Q: The target is the large ribosomal subunit protein eL18 from a Euryarchaeota archaeon, possibly just one domain: MPIPLKTNPELDRTVRELKALSREHGAPIWRAVAERLAGPRRNWPEVNLSRVARHAPKGSTVVVPGVLLSSGTLSVPITVGAFRASGAARRKVEAAGGHALSLLDFARQHPKGAGVRILG

The starting design is a 73-residue minibinder: MSEETKKEIEKLLDEQLDLAVKIIEKIAKEETGGDEETISEYFNPDGDTKYKLAKIYSKLAKINYKIEKLINQ

Predicted starting complex, target first:
Amino acid sequence: MPIPLKTNPELDRTVRELKALSREHGAPIWRAVAERLAGPRRNWPEVNLSRVARHAPKGSTVVVPGVLLSSGTLSVPITVGAFRASGAARRKVEAAGGHALSLLDFARQHPKGAGVRILG
Amino acid sequence: MSEETKKEIEKLLDEQLDLAVKIIEKIAKEETGGDEETISEYFNPDGDTKYKLAKIYSKLAKINYKIEKLINQ
């Protein structure tokens, strides 16, 4: 039972570390992502793979400041980072030759956020 | 560098990034009519996008100057 803003230490750490990464690299995108996560959970984007496929070309990098869901088909390799991802979503991304990363791992691989698309 | 100075720099960087996020989102929303998929381009501005952000950079430059002074003392 995660009540995200009161007692979720994983969320709190993710928000703090994204803000630290933003300070370290001068990258406002990670502060923007952190602030979306720190806001009310009802406002978190829930992004299906059909939306990823529609907006992200082959080889692109996409960050979801919320939840990645598995509805739809992904047939090209995309690197996607999300705070939550369903098991089915992870499998579909990997099966298409892409990578489904935790949000922090994603941000650390793209510390300046160059070329990163925000969905949600 | 003292802990007090590190905390001061961190505070100024937070202020700078907070302003940058607010400014970027405001300008992106005005320019795109709120299309969230194109707002991402404003977080990595170059060319014309950087020009559109220029009027706000004066506030950020003042914060940058304070940070440079603390780093170089």
């Amino acid at each position: 039972m995660p009540i995200p803003l009161k007692t979720n230490p994983e969320l709190d750490r993710t928000v703090r570390e994204l803000k630290a990464l933003s300070r370290e690299h001068g990258a406002p995108i990670w502060r923007a992502v952190a602030e979306r996560l720190a806001g009310p959970r009802r406002n978190w984007p829930e992004v299906n793979l059909s939306r990823v496929a529609r907006h992200a070309p082959k080889g692109s990098t996409v960050v979801v400041p919320g939840v990645l869901l598995s509805s739809g088909t992904l047939s090209v390799p995309i690197t996607v980072g999300a705070f939550r991802a369903s098991g089915a979503a992870r499998r579909k991304v990997e099966a298409a030759g892409g990578h489904a990363l935790s949000l922090l791992d994603f941000a650390r691989q793209h510390p300046k956020g160059a070329g990163v698309r925000i969905l949600g | 560098m003292s802990e007090e100075t590190k905390k001061e720099i961190e505070k100024l960087l937070d202020e700078q990034l907070d302003l940058a996020v607010k400014i970027i989102e405001k300008i992106a929303k005005e320019e795109t009519g709120g299309d969230e998929e194109t707002i991402s381009e404003y977080f990595n501005p170059d060319g014309d996008t950087k020009y559109k952000l220029a009027k706000i950079y004066s506030k950020l430059a003042k914060i940058n100057y304070k940070i440079e002074k603390l780093i170089n003392q």

How does it sit?

A: Its first helix lays Leu17, Ala20, Val21 and Ile24 around the target's Pro28, while Glu10, Asp14 and Asp18 pair with target Arg23 or Arg31. From its second helix, Phe43 reaches a hydrophobic patch, Ser40 hydrogen-bonds to the backbone of target Ile118, and Glu37 pairs with target Arg51. All structures and binding outcomes here are computed, not measured.

Q: The first trial is Phe43Tyr/Tyr65Asn. Phe43 rests against the target's Pro28, Ile29, Ala32 and Ile118, while Tyr65 has no stable contact. What is the expected outcome?

A: Binding likely improves, and this becomes the current lead. Tyr43 keeps the same partners, Asn65 finds none, and binder Pro45 now meets target Ala114. The patch seems to accept either aromatic ring, but neither mutation can be credited alone.

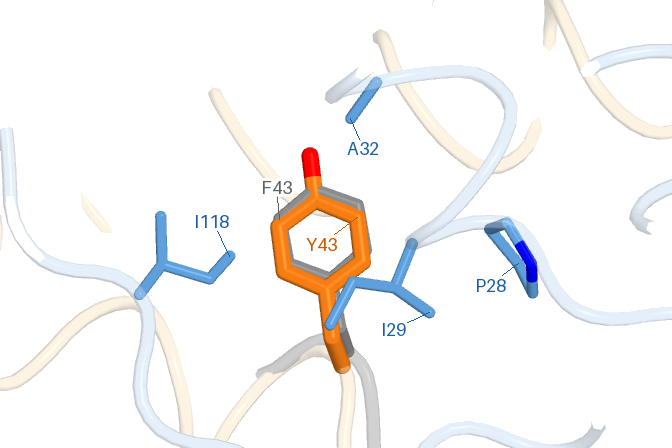
Phe43Tyr beside target Pro28, Ile29, Ala32 and Ile118, with the old side chain gray, the new one orange and target residues blue. In every panel, a dashed line is a polar contact in that particular model; the discussion ignores those that don't recur across predictions.

Q: Next is Leu13Gln/Glu25Lys/Glu37Arg/Asn44Thr. On the target, Leu13 touches Arg23, Glu25 grazes Arg36, Glu37 now lies against His55 and Leu119, and Asn44 hydrogen-bonds to Gly115's backbone. Does this reduce predicted binding?

A: Yes, it does. Thr44 touches target Gly113 and Ala114 without that hydrogen bond, Arg37 keeps only His55, and binder Glu10 loses its salt bridge. Turning acids into bases probably suits this arginine-rich surface poorly.

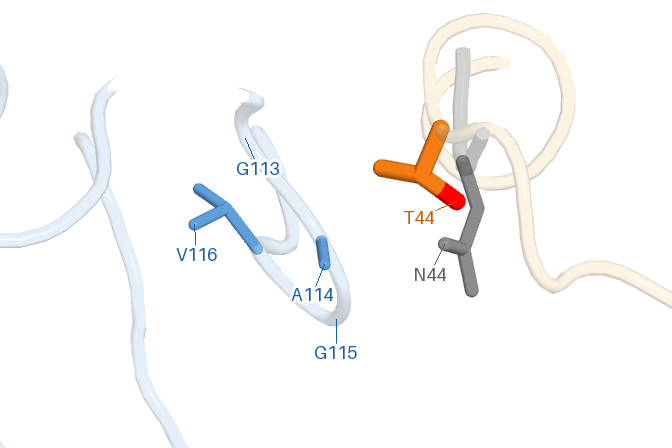
Asn44Thr beside target Gly113, Ala114, Gly115 and Val116.

Q: In Glu10Asp/Glu25Met, Glu10 starts salt-bridged to target Arg23, and Glu25 brushes target Arg36. Does the modelled complex tighten or loosen?

A: It loosens greatly. Asp10 keeps the bridge and Met25 has no lasting partner. Binder Asn44 switches from target Gly115 to Gly113, and binder Pro45 leaves target Ala114. These shifts don't readily explain so large a drop.

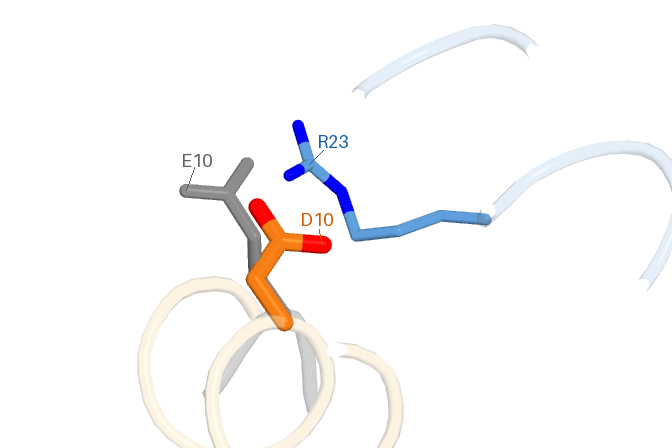
Glu10Asp beside target Arg23.

Q: Asn72Tyr changes a third-helix residue with no regular target contact. Could it weaken the interaction?

A: Yes, it is predicted to. Tyr72 makes no contact either, though the binder's Asn44 and Pro45 shift as in the previous trial. Any effect is presumably indirect.

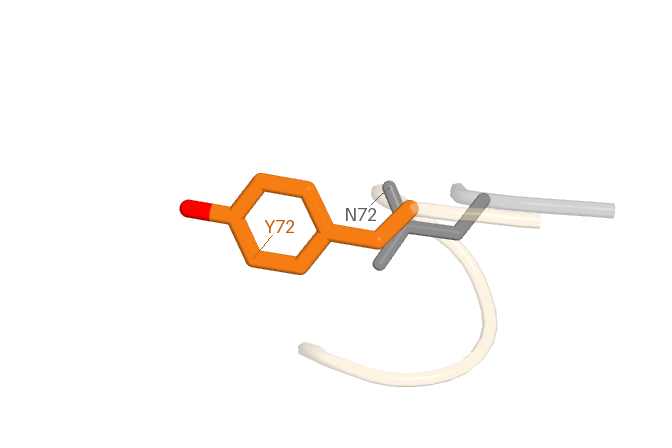
Asn72Tyr, with no target residue near enough to draw.

Q: Consider Ile24Val/Glu37Gly. Ile24 leans on target Pro28, and Glu37 on target His55 and Leu119. Should the pair go into affinity maturation?

A: No, it seems to undermine predicted binding severely, and the binder can no longer be placed reliably. Valine offers less hydrophobic surface, and glycine removes a side chain and can destabilize a helix, so either might be responsible.

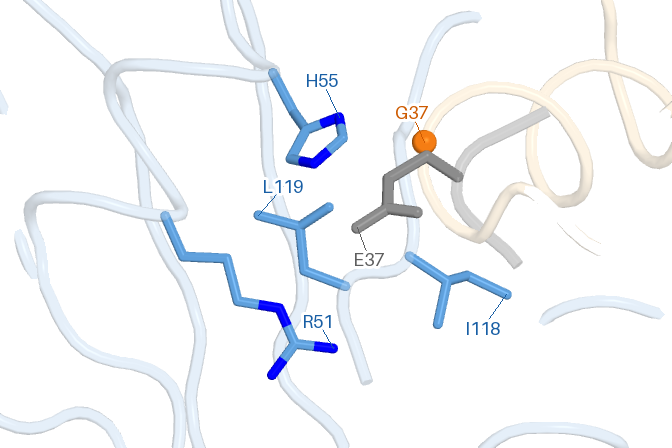
Glu37Gly beside target Arg51, His55, Ile118 and Leu119.

Q: With Leu13Tyr/Asp14Met, Leu13 starts against target Arg23, and Asp14 forms salt bridges with target Arg23 and Arg31. How should binding compare with the current lead?

A: It is likely much impaired, and no trustworthy arrangement emerges. Methionine cannot replace an acid between arginines, which is a plausible cause, though the bulky tyrosine may contribute.

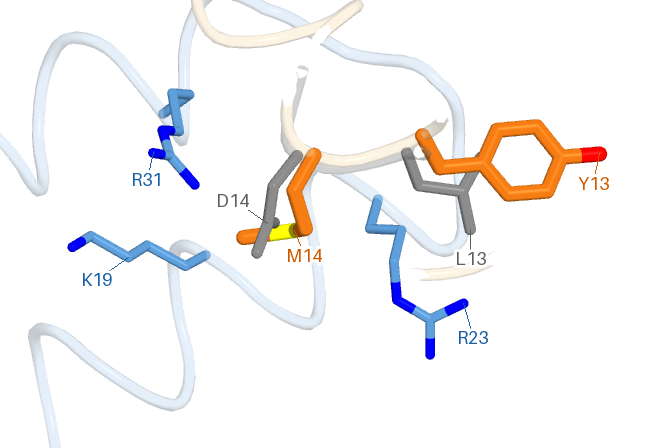
Asp14Met and Leu13Tyr near target Lys19, Arg23 and Arg31.

Q: Glu10Gln alters the acid paired with target Arg23. Does it reduce binding in the prediction?

A: Yes, sharply. Gln10 only skims Arg23, binder Asp14 loses its bridge to target Arg31, and binder Glu68 moves against Arg23. The charge may help hold the first helix in this arrangement, although the Asp10 variant kept it and also fared badly.

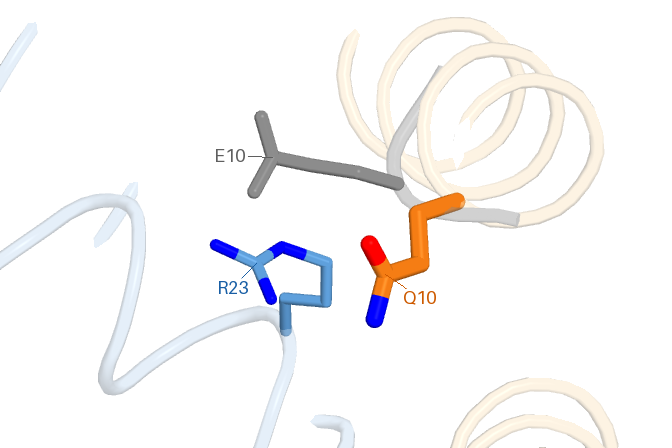
Glu10Gln beside target Arg23.

Q: Then comes Tyr43Phe/Pro45Tyr. Tyr43 covers the target's hydrophobic patch, and Pro45, in a loop, touches target Lys112 and Ala114. Is the computed complex tighter or looser?

A: It is looser. Phe43 keeps the patch, but Tyr45 abandons proline's partners and just brushes target Pro28. Losing the rigid proline may disturb the loop, though the missing hydroxyl at 43 could also matter.

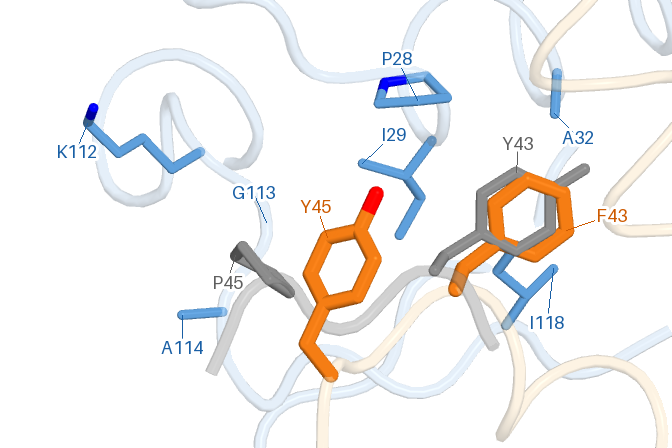
Tyr43Phe and Pro45Tyr near target Pro28, Ile29, Ala32, Lys112, Ala114 and Ile118.

Q: In Glu25Pro/Tyr43Gln, Glu25 starts at the fringe of target Arg36, and Tyr43 on that same patch. Could this weaken the interaction?

A: Yes, it likely weakens it greatly, leaving the binder's position uncertain. Glutamine is a poor substitute for a ring on a nonpolar surface, and proline may break the first helix.

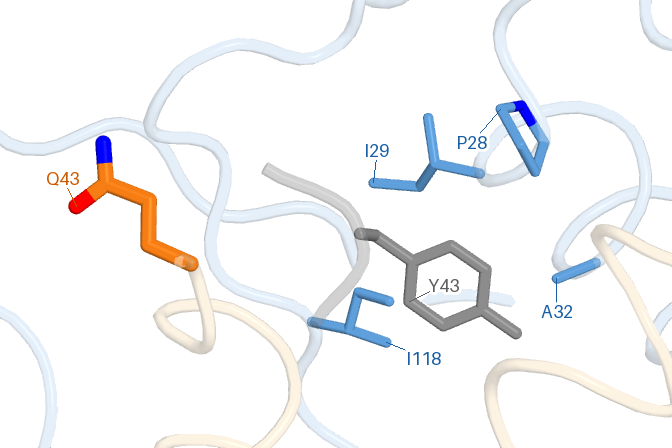
Tyr43Gln, with the variant laid onto the earlier design's pose, beside target Pro28, Ile29, Ala32 and Ile118.

Q: Glu36Ile replaces a second-helix residue in glancing contact with target Arg51, Ile118 and Gly120. Does it belong in affinity maturation?

A: No, it appears to lower predicted binding. Ile36 settles against target Arg36, Ile118 and Gly120, but binder Pro45 loses target Ala114. The added contact may not repay removing an acid near arginines.

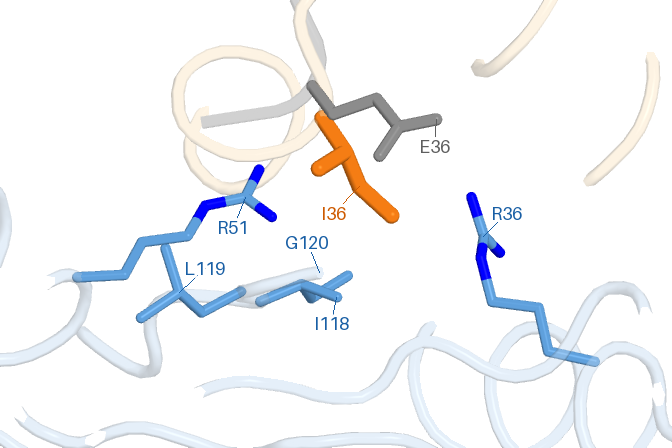
Glu36Ile beside target Arg36, Arg51, Ile118, Leu119 and Gly120.

Q: Thr49Gly changes a loop residue with no persistent target contact. What outcome is expected?

A: Binding is likely much improved, and this becomes the current lead. Gly49 has no partner either, but the first helix's contacts shift. Asp14 gains a backbone hydrogen bond with target Arg31, Leu17 meets that arginine, and Asp18 pairs with target Lys19. Binder Glu10 and Leu13 slip from target Arg23, so the Glu10 bridge is dispensable here. Glycine may permit a loop shape that seats the helices better.

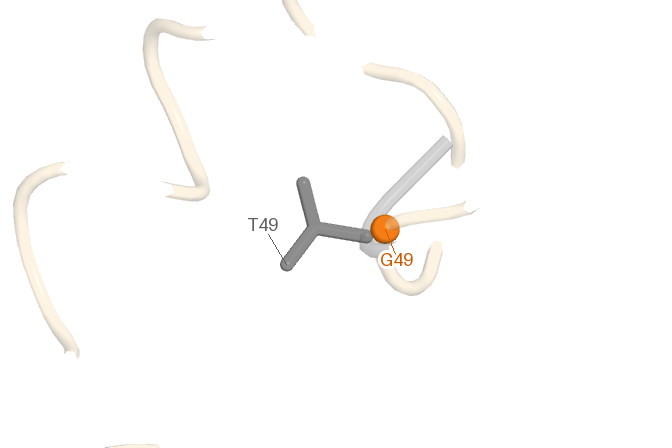
Thr49Gly, with no target residue near enough to draw.

Q: Next is Gln16Ser/Thr38Leu/Asp48Glu/Glu68Leu. Only Glu68 has a steady partner, now forming a salt bridge with target Arg23. Does the set reduce predicted binding?

A: No, it increases it, and all four mutations join the current lead. Leu68 lies against Arg23, which regains a salt bridge to binder Asp14, and binder Asn44 engages target Ala114 and Gly115. The other new residues stay off the target. Leucine may suit arginine's nonpolar stem, but its share of the gain is unknown.

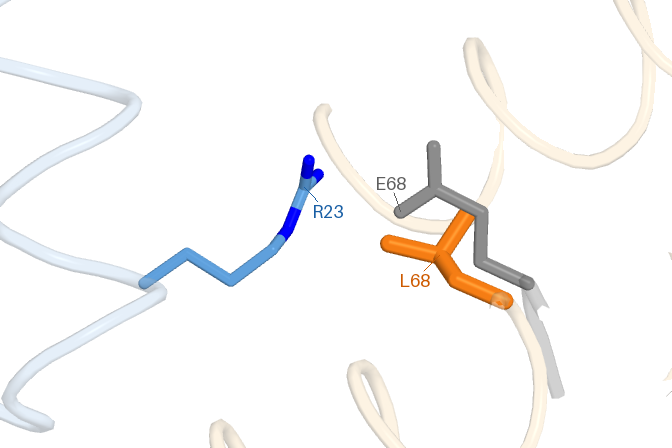
Glu68Leu beside target Arg23.

Q: Take Leu13Ser/Lys22Asn/Glu37Tyr/Tyr57Gln. On the target, Leu13 grazes Arg23, Lys22 grazes Glu35, and Glu37 now pairs with Arg117. Tyr57 hydrogen-bonds to Ser22 and Arg31 and covers Gly26, Ala27 and Pro28. Does the modelled complex tighten or loosen?

A: It loosens greatly. Gln57 retains only Pro28, Tyr37 touches Arg117 without a salt bridge, and binder Val21 and Ile24 come away from Pro28. Losing the ring and the charge probably both hurt, though neither is isolated.

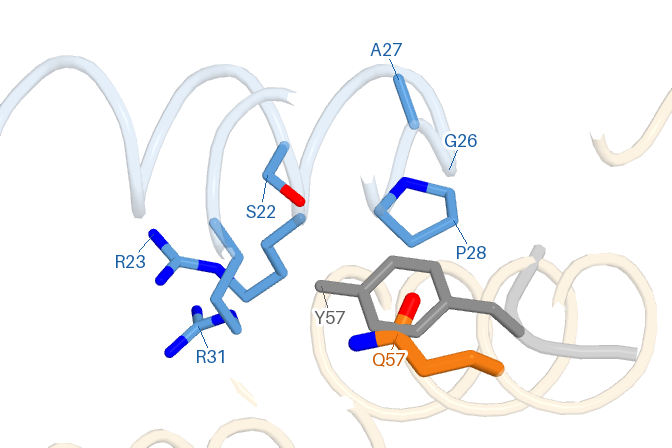
Tyr57Gln beside target Ser22, Arg23, Gly26, Ala27, Pro28 and Arg31.

Q: In Ala54Met/Tyr57Phe, both original residues touch target Pro28, and Tyr57 also has those hydrogen bonds. Could the interaction weaken?

A: Yes, it likely does. Met54 still meets Pro28, and Phe57 still covers target Gly26 through Pro28, but the bonds to Ser22 and Arg31 disappear. That suggests a role for the hydroxyl, although methionine's bulk could also interfere.

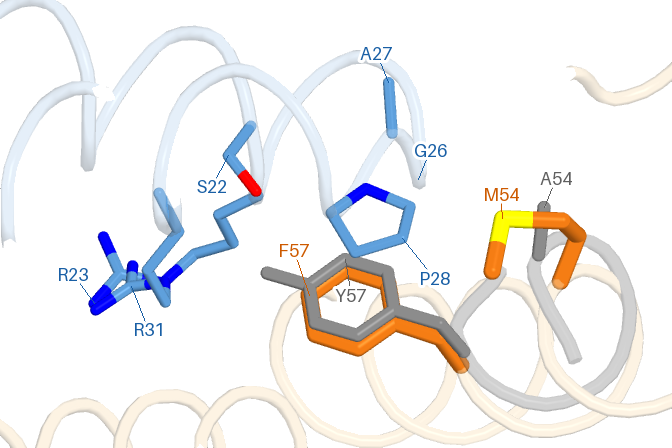
Tyr57Phe and Ala54Met near target Ser22, Gly26, Ala27, Pro28 and Arg31.

Q: Asn44Asp changes the residue touching target Ala114 and hydrogen-bonding to Gly115's backbone. Should it go into affinity maturation?

A: It is optional, since predicted binding seems about the same, and the current lead keeps Asn44. Asp44 preserves both contacts, probably because it is so similar in shape.

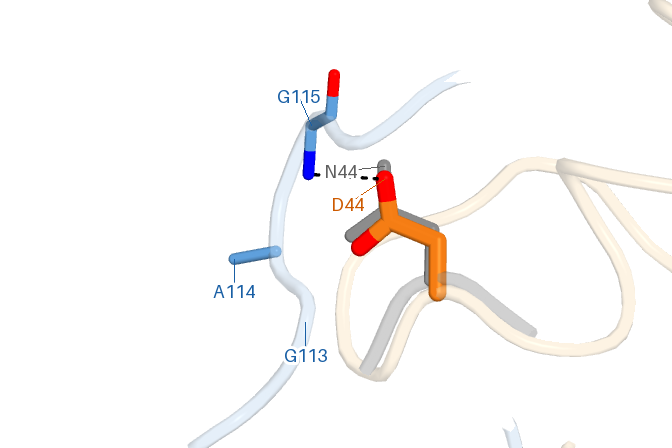
Asn44Asp beside target Gly113, Ala114 and Gly115.

Q: Now consider Glu10Leu/Asp14Asn/Lys22Tyr/Ala61Leu. On the target, Glu10 brushes Arg23, Asp14 bridges Arg23 and Arg31, Lys22 brushes Glu35, and Ala61 sits against Arg23. What is expected relative to the current lead?

A: Binding is likely impaired. Asn14 hardly reaches either arginine, Leu10 and Tyr22 lack partners, and Leu61 stays on Arg23. Binder Ile24 and Ala54 lose target Pro28. Neutralizing Asp14 is a plausible cause, consistent with the Met14 variant.

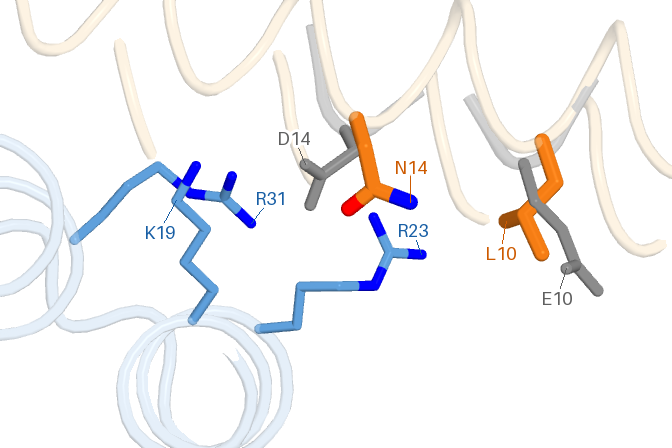
Asp14Asn and Glu10Leu near target Lys19, Arg23 and Arg31.

Q: In Leu17Phe/Tyr57Phe/Asn64Ser/Leu68Lys, Leu17 starts against target Arg23 and Arg31, and Tyr57 hydrogen-bonds to target Ser22 and Arg31. Asn64 skims Arg23, and Leu68 rests on it. Does this reduce predicted binding?

A: Yes, it does. Phe17 keeps its partners, but Phe57 again lacks the hydrogen bonds, Ser64 loses touch, and Lys68 puts positive charge beside Arg23. Binder Ala61 and Asn65 also lose contacts with that arginine. Repulsion and the missing hydroxyl are both reasonable suspects.

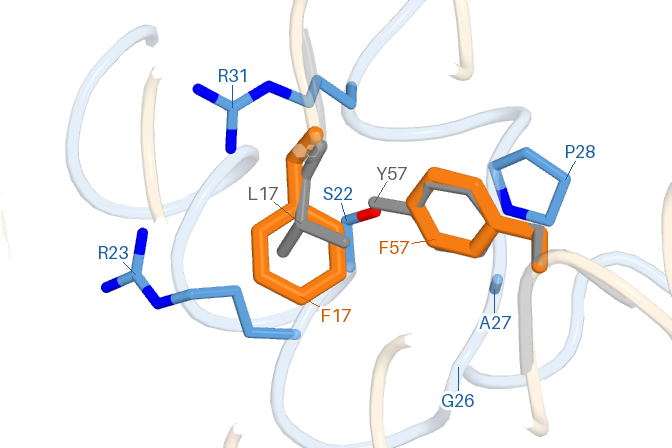
Tyr57Phe and Leu17Phe near target Ser22, Arg23, Gly26, Pro28 and Arg31.

Q: Which design is best overall?

A: The one carrying Gln16Ser/Thr38Leu/Phe43Tyr/Asp48Glu/Thr49Gly/Tyr65Asn/Glu68Leu. Its interface is modelled with confidence, and it is predicted to bind far better than the start.

Its sequence is: MSEETKKEIEKLLDESLDLAVKIIEKIAKEETGGDEELISEYYNPDGEGKYKLAKIYSKLAKINNKILKLINQ

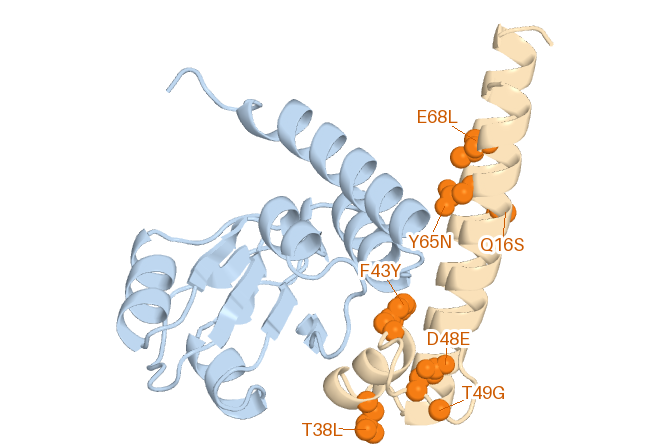
The whole final complex, with the target pale blue, the binder pale orange and side chains that differ from the start as orange spheres.

Q: What does this target want from a binder?

A: The predictions favor nonpolar side chains around the target's Pro28, supplied by binder Val21, Ile24, Ala54 and aromatic rings at 43 and 57. Tyrosine looks preferable at 57, where it also hydrogen-bonds to target Ser22 and Arg31.

Around that core they favor acids, with binder Asp14 and Asp18 facing target Lys19, Arg23 and Arg31, and binder Glu36 and Glu37 facing target Arg51 and Arg117. Uncharged binder Leu17, Ala61, Asn65 and Leu68 flank Arg23. In the binder's loop, asparagine or aspartate at 44 and proline at 45 suit the target's Lys112 to Gly115 stretch, and glycine at 49 helps without touching it.

They disfavor removing those acids, placing positive charge near the target's arginines, and swapping either ring for glutamine. Much of this rests on combined mutations, so the role of each residue remains an inference.